The binder covered a stretch of target surface made up of an exposed strand, the helices on either side of it and their connecting loops. The target was a bacterial TPM domain-containing protein, possibly a single domain of it, and the binder was a 94-residue minibinder. Every structure and binding outcome described here came from computation, not from experiment.

Target sequence: MPTANDFFTREQQTDIVCAIRDAESKTSGEIRVHIEDLCPDDVLNRAAAVFAMLELHKTAQRNGVLFYLALTDRKFAILGDAGIHQQVPPHFWDEVKSAILQQFTLHNFAQGLINGINLAGEKLAELFPYESGDKNELPDEISFGTN

Starting binder: DDDDDDEEIEKEAEKKAKEEMKKIEKLLEDDDDDKEEEIEIPKDYNVYARRIGKTIILATSKYNIRSFYLIKFLSKLLEKKYGNKYTIIPAVKI

Computed backbone of the complex, before any changes:
């Protein structure tokens, strides 16, 4: 199996980062993707630890989103911070899940992430519109785990 | 009529969140930052709270309208009371 850094081609990584930047240009929310090879324990606990490590909880409006993927263990999680959870309808995350899984079942993992990022970004733009003078609080590049 | 059912589920979840706060607050009485402990909210909701140091994870094994609203209200209550000291992370597994 390729390592986490090698799983996506350079073009695919660029497409994912561009999707993040495009989404973040419309909102004060932050979106990060974390990819690592193994997740031997509970995926929600690991994703929450990564969320905190990446400081996604430190946005002013608690509107960070993490897309977490463990390649070899085939585990995936999406975490939205409390500010998002307070404002989205109950079925919103089902919509994001469906858009991602539609591509994952076709082995289009990069496109699946891009679809999820685009949908999360659209909701973030609606709920937390970008305003002139806002600063990007966090990096946009893909976070790769050493596992 | 469907909107009325959703509203009833939301109100029930808010009441349940307030009732379960005492259980979660017991997780927080101890200042041991190495503490890892998990409390399952009643099984009908499939929600659990897990403390890892100064982080509280509200998670569900089964995402649905009931677990969504319970996490929403628990997160709101915990942020209001403990957000200065603890990081509250609502975790939604897909």
């Amino acid at each position: 199996m390729p390592t986490a850094n090698d799983f996506f081609t350079r073009e695919q990584q660029t497409d994912i980062v561009c999707a993040i930047r495009d989404a973040e240009s419309k909102t004060s929310g932050e979106i990060r993707v974390h990819i690592e090879d193994l997740c031997p324990d509970d995926v929600l606990n690991r994703a929450a630890a990564v969320f905190a490590m990446l400081e996604l909880h430190k946005t002013a409006q608690r509107n960070g989103v993490l897309f977490y993927l463990a390649l070899t263990d085939r585990k995936f999680a999406i975490l939205g911070d409390a500010g998002i959870h307070q404002q989205v309808p109950p079925h919103f995350w089902d919509e994001v899940k469906s858009a991602i899984l539609q591509q994952f079942t076709l082995h289009n993992f990069a496109q699946g992430l891009i679809n999820g990022i685009n949908l999360a970004g659209e909701k973030l733009a609606e709920l937390f519109p970008y305003e002139s003078g806002d600063k990007n609080e966090l990096p946009d590049e893909i976070s790769f785990g050493t596992n | 009529d469907d909107d009325d059912d959703d509203e009833e589920i939301e109100k029930e979840a808010e009441k349940k969140a307030k009732e379960e706060m005492k259980k979660i607050e017991k997780l927080l009485e101890d200042d041991d930052d190495d503490k890892e402990e998990e409390i399952e909210i009643p099984k009908d909701y499939n929600v659990y709270a897990r403390r890892i140091g100064k982080t509280i994870i509200l998670a569900t094994s089964k995402y649905n309208i009931r677990s969504f609203y319970l996490i929403k209200f628990l997160s709101k209550l915990l942020e209001k009371k403990y957000g200065n000291k603890y990081t509250i992370i609502p975790a939604v597994k897909i």

At the start, the binder's last strand ran across the target from His57 to Lys97, while its second helix lay against the target's His85 to Pro90. Each step was compared with the parent, the best design up to that point.

## Step 1: T60I/P90D

T60I/P90D left predicted binding about the same, and neither mutation was kept. Binder Thr60, on the third strand, had only grazed target Leu44, and isoleucine found no lasting partner. In the last strand, aspartate kept the proline's contact with target His85 but lost those with Asp81 and Ala82. Binder Tyr63 and Phe68 also lost hydrogen bonds, so the contacts did not explain the even result.

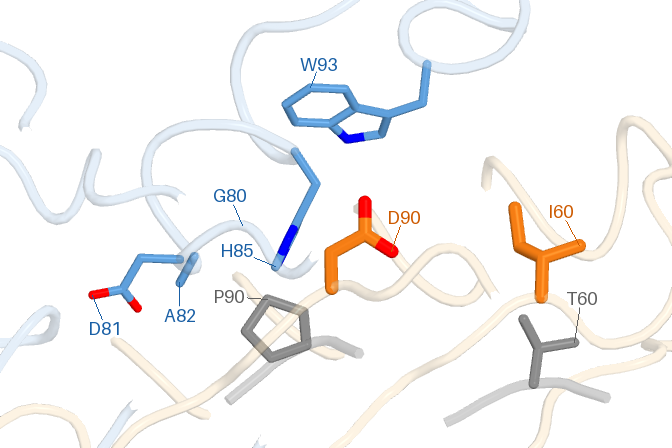
P90D and T60I near target Gly80, Asp81, Ala82, His85 and Trp93, with old side chains gray, new ones orange and target residues blue. Each close-up shows one of several predicted models, with close polar atoms joined by dashes; the text follows the consensus of the predictions, so the two can differ.

## Step 2: E37A

With E37A, the design was level with the parent by the score and was set aside. Neither glutamate nor alanine made steady target contact from this position in the binder's first strand, which probably explained the indifference.

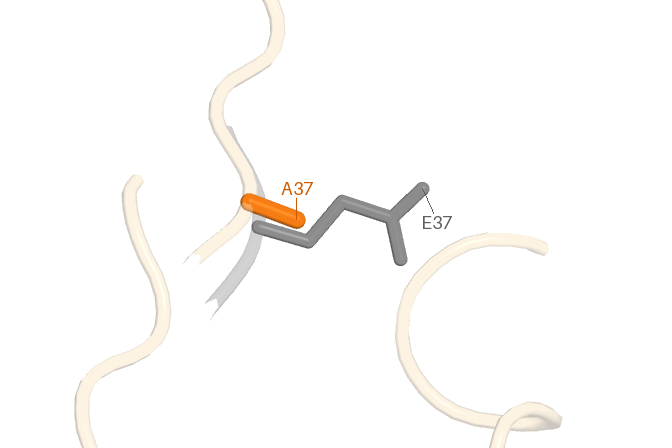
E37A, with no target residue near enough to draw.

## Step 3: A59L/F68Y

Predicted binding was weaker with A59L/F68Y, and the parent stayed. Binder Ala59, on the third strand, had brushed target Leu44, while Phe68 in the second helix had rested on target His85, Val88, Pro89 and Pro90. The mutant could not be placed on the target with confidence, so its contacts were unknown and neither mutation could be singled out.

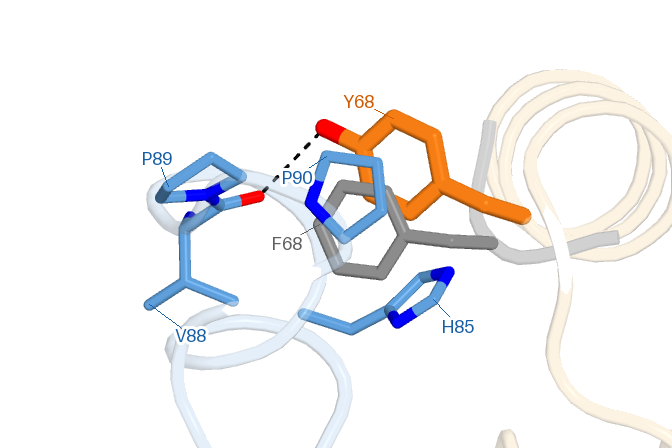
F68Y with target His85, Val88, Pro89 and Pro90.

## Step 4: K76E

K76E made no real difference to predicted binding and was dropped. In the binder's second helix, glutamate lay against target Gln86, which the lysine had scarcely reached, and binder Ile94 picked up target Leu101. Charge apparently mattered little beside the neutral glutamine.

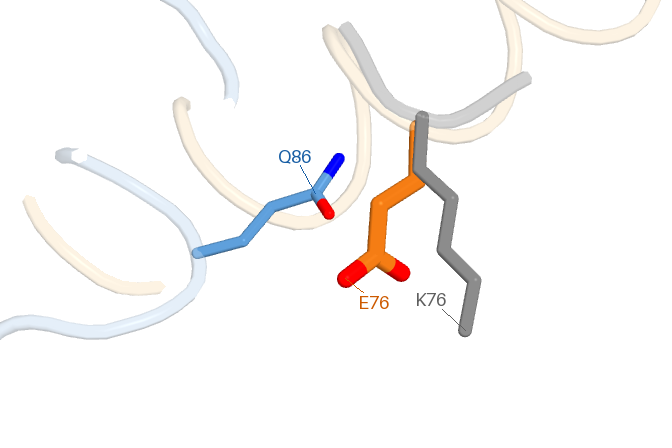
K76E beside target Gln86.

## Step 5: I88V/P90V

I88V/P90V was superior by the score and became the parent. Both mutations lay in the binder's last strand. Position 88 exchanged a hydrogen bond with target Arg62 for a backbone-to-backbone bond with Ala82. Val90 paired with the backbone of target Gly80 and still touched His85. Elsewhere, binder Arg50 gained a salt bridge with target Asp42 and a hydrogen bond to Asn45, though Tyr63 and Lys72 each lost a hydrogen bond. Valine favors extended strands, so better strand pairing was a plausible cause, but the credit belonged to the pair.

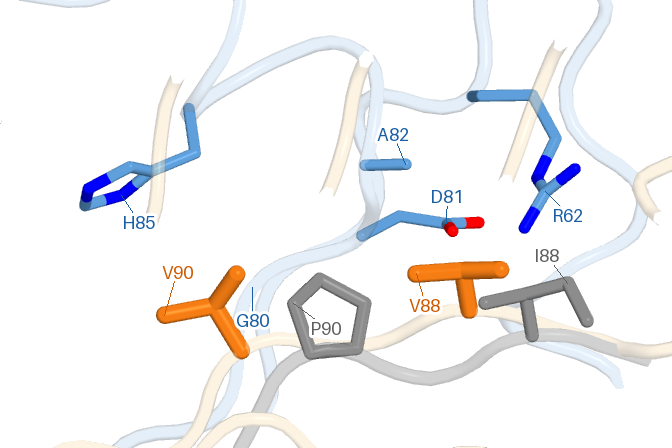
P90V and I88V with target Arg62, Gly80, Asp81, Ala82 and His85.

## Step 6: I94N

Predicted binding grew stronger with I94N, which was carried forward. At the binder's C-terminus, isoleucine had touched target Phe76, Ala77, Ile78, Lys97, Ile100 and Leu101. Asparagine gave up most of this packing, kept the contact and backbone pairing with Phe76, and added hydrogen bonds to the backbone of target Arg74 and Phe76. Its amide may have suited the exposed backbone at this end of the strand better than a hydrocarbon did.

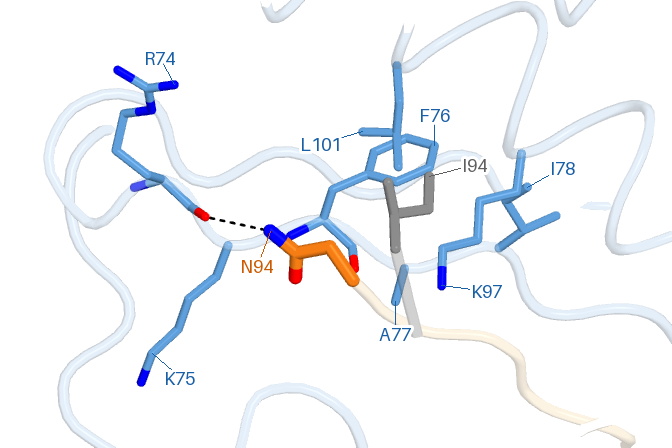
I94N with target Arg74 to Ile78, Lys97 and Leu101.

## Step 7: F68Y

F68Y on its own gave stronger predicted binding and joined the parent. Binder Tyr68 kept the phenylalanine's packing on target His85, Val88, Pro89 and Pro90, along with its backbone bond to His85. It added a hydrogen bond to the backbone of target Val88, presumably through the hydroxyl. This cast suspicion on A59L in step 3, although the parent had changed since then.

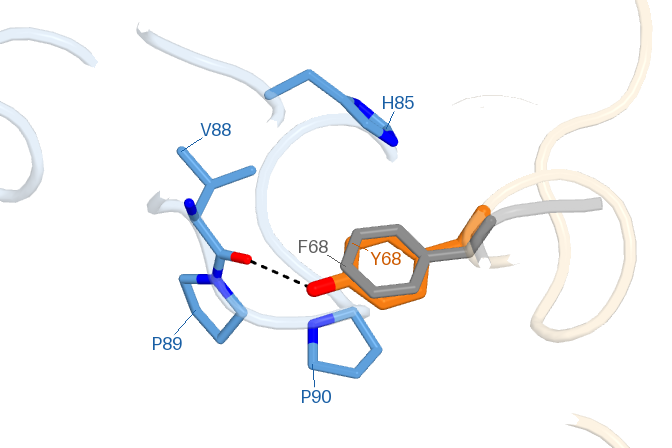
F68Y against target His85, Val88, Pro89 and Pro90.

## Step 8: I71M/V90P

I71M/V90P was far inferior by the score and was discarded. Methionine in the binder's second helix touched target His85, as isoleucine had. The restored proline kept a backbone bond with target Gly80 and touched Asp81, Ala82 and His85. However, binder Val88 lost its pairing with target Ala82, and Tyr68 lost its packing on His85. Proline is rigid and lacks a backbone NH, so it may have distorted the strand, but the methionine could also have contributed.

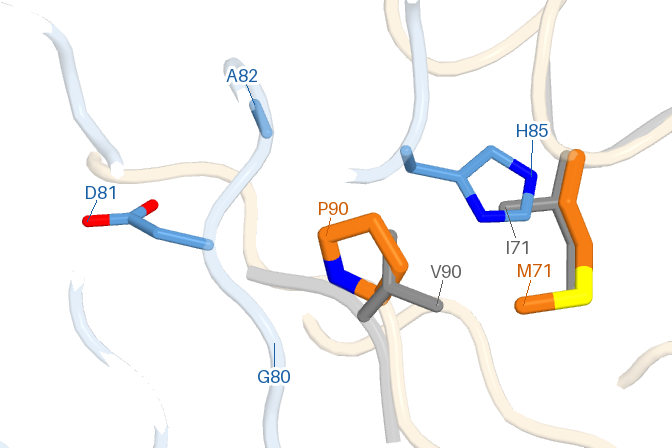
V90P and I71M near target Gly80, Asp81, Ala82 and His85.

## Step 9: V88L

V88L weakened predicted binding, so valine stayed. Leucine in the binder's last strand still paired with and touched target Ala82, but the backbone bond to Arg62, which valine made in this parent, disappeared. Binder Tyr68 also lost its packing on target His85, and Glu79 on Ala82. The longer side chain may have displaced the neighboring helix.

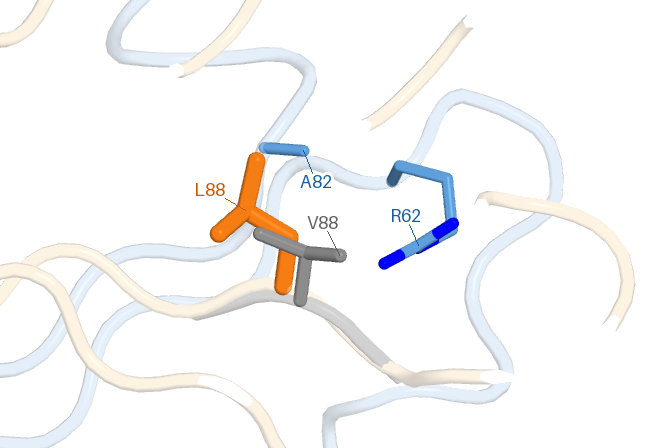
V88L with target Arg62 and Ala82.

## Step 10: Y68M

Y68M proved inferior by the score and was not retained. Methionine in the binder's second helix reached target Pro90, His91 and Asp94, abandoning His85, Val88, Pro89 and both of the tyrosine's hydrogen bonds. A flat aromatic ring seemed to fit this proline-rich patch better than a flexible chain.

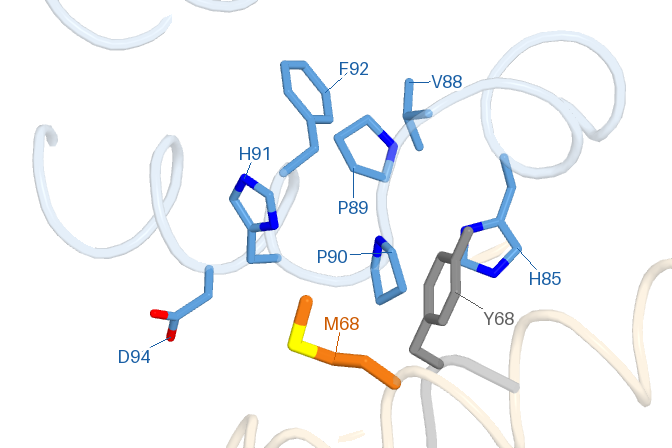
Y68M with target His85, Val88 to Phe92, and Asp94.

## Step 11: I65F

For I65F, predicted binding was stronger, making it the new parent. Isoleucine in the binder's second helix had touched only target Pro90, whereas phenylalanine covered His91 too. Binder Tyr63 gained a backbone hydrogen bond to target Asp94, and Val90 settled against Gly80 and Trp93. The broader ring and these adjustments apparently outweighed the loss of two hydrogen bonds from binder Asn94.

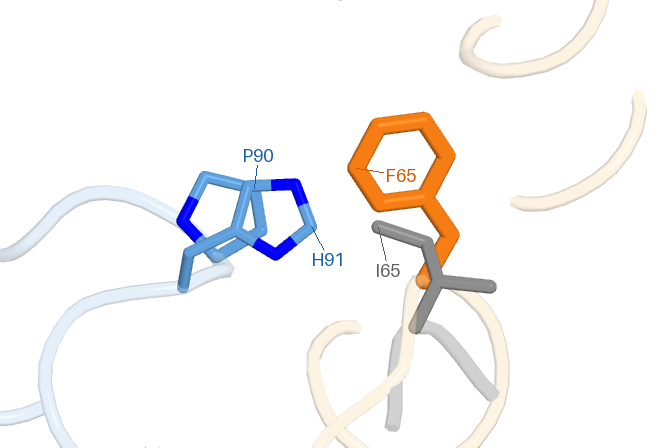
I65F beside target Pro90 and His91.

## Step 12: V92I

The parent was retained over V92I, whose predicted binding was weaker. In the binder's last strand, isoleucine preserved the backbone pairing with target Ile78 and the contacts with Trp93 and Lys97, but no longer packed against Ile78. Binder Val90 also lost target Gly80 and Trp93. The extra carbon may have crowded a closely fitted site.

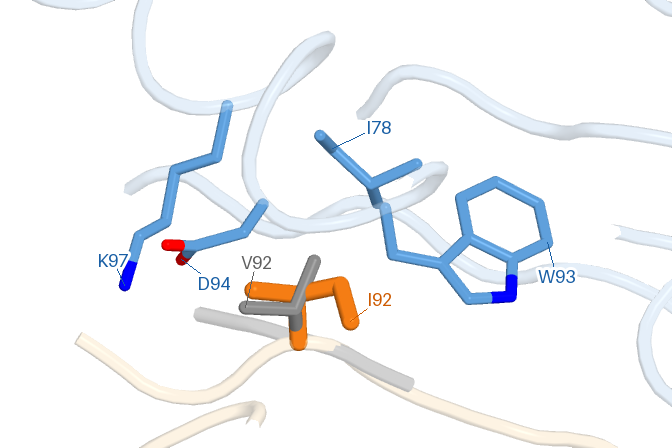
V92I among target Ile78, Trp93, Asp94 and Lys97.

## Step 13: I71K/K72P

Predicted binding was much weaker with I71K/K72P, and both mutations were rejected. Binder Ile71 and Lys72 had rested on target His85, with Lys72 also touching and hydrogen-bonding to Gln86. Their replacements lost all of this: Pro72 met target Pro90, and Lys71 only skimmed it. Proline probably disrupted the second helix, although putting a charge in place of Ile71 could have hurt as well.

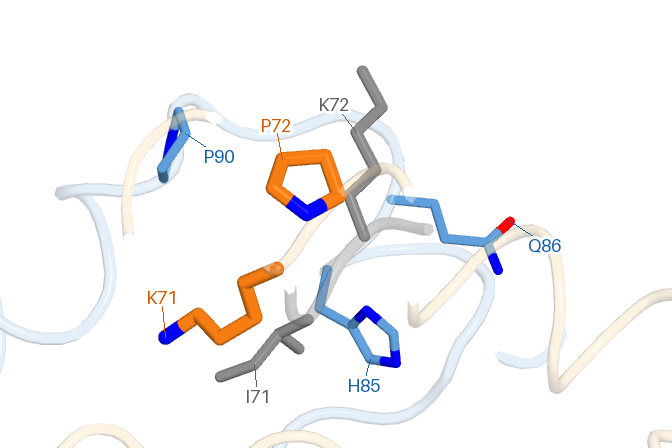
K72P and I71K with target His85, Gln86 and Pro90.

## Step 14: R50K/I57M/N94T

R50K/I57M/N94T came out inferior by the score, leaving the parent unchanged. In the binder's second strand, Lys50 kept the arginine's bonds to target Asp42 and Asn45 but lost its contact with Leu44. Position 57, on the third strand, moved from target Ala48 to Leu44. Terminal Thr94 hydrogen-bonded to the backbone of target Phe76 and touched Phe76 and Lys97, but lost the backbone-to-backbone pairing. Binder Val92 and Lys93 lost packing too, suggesting a loosened strand end, though no single mutation could be blamed.

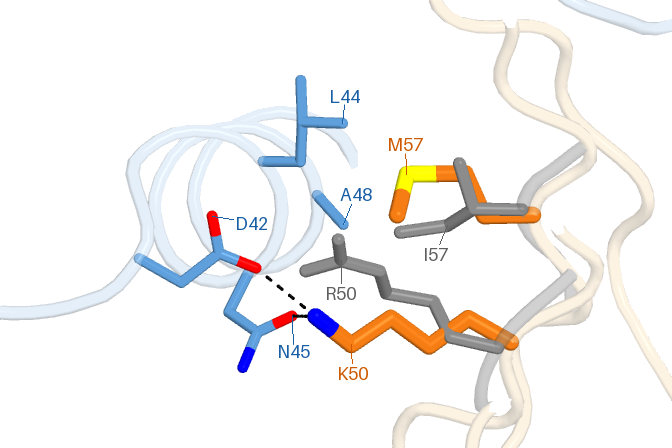
R50K and I57M near target Asp42, Leu44, Asn45 and Ala48.

## Step 15: Y68F/E79I/I89L

Y68F/E79I/I89L strengthened predicted binding and was adopted. Binder Phe68 kept the aromatic packing but gave up the hydrogen bond to target Val88. In the same helix, Glu79 had formed a salt bridge with target Arg62 while sitting near the like-charged Asp81. Isoleucine removed both interactions and rested on target Ala82. In the last strand, Leu89 stayed on target Phe51 and traded Leu79 for Asp81. Binder Asn94 regained its bonds to target Arg74 and Phe76. Relief of charge repulsion may have helped, but the three effects could not be separated.

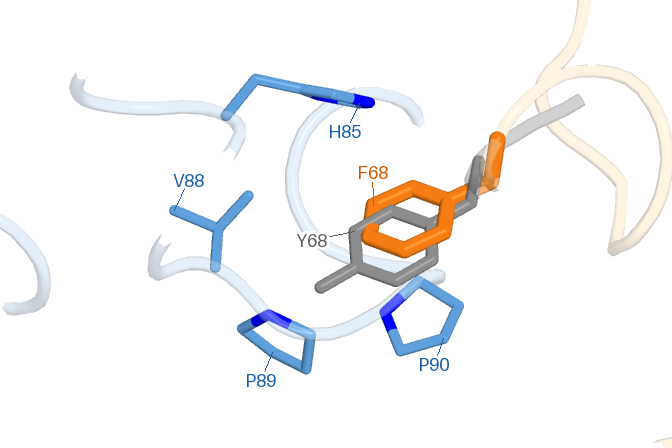
Y68F with target His85, Val88, Pro89 and Pro90.

## The final design

The step 15 design was the best overall, with a confidently modelled interface and far stronger predicted binding than the start. Its net mutations were I65F/E79I/I88V/I89L/P90V/I94N.

Final binder: DDDDDDEEIEKEAEKKAKEEMKKIEKLLEDDDDDKEEEIEIPKDYNVYARRIGKTIILATSKYNFRSFYLIKFLSKLLIKKYGNKYTVLVAVKN

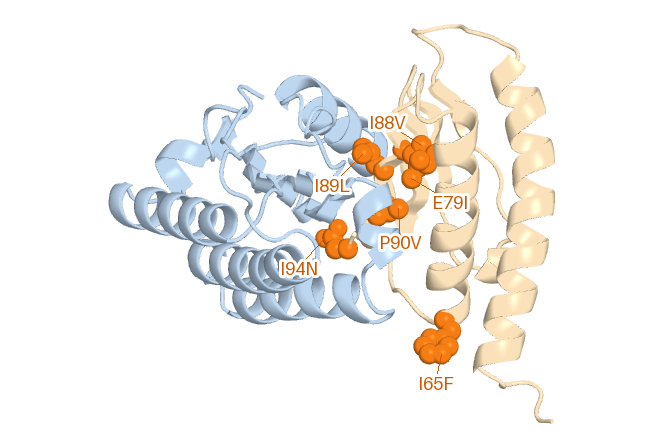
The final complex, with the target pale blue, the binder pale orange and side chains that differ from the start as orange spheres.

## What this target wants

The predictions favored a binder strand paired with the target's backbone: Val88 with Ala82, Val90 with Gly80, Val92 with Ile78, and Asn94 with Phe76. Compact valines suited the first three sites, and a polar amide suited the end.

They also favored a helix with aromatic rings at binder positions 65 and 68, over the region around target Pro90. Tyrosine beat phenylalanine at 68 when changed alone, although the best design carried phenylalanine. That design kept Ile71 and Lys72 against target His85 and Arg50 salt-bridged to target Asp42. It placed hydrophobic residues at 79 and 89, against target Ala82 and Phe51.

The predictions argued against larger side chains at binder positions 88 and 92 and against methionine at 68. Proline at 72 or 90 also looked best avoided, though each was introduced alongside another mutation.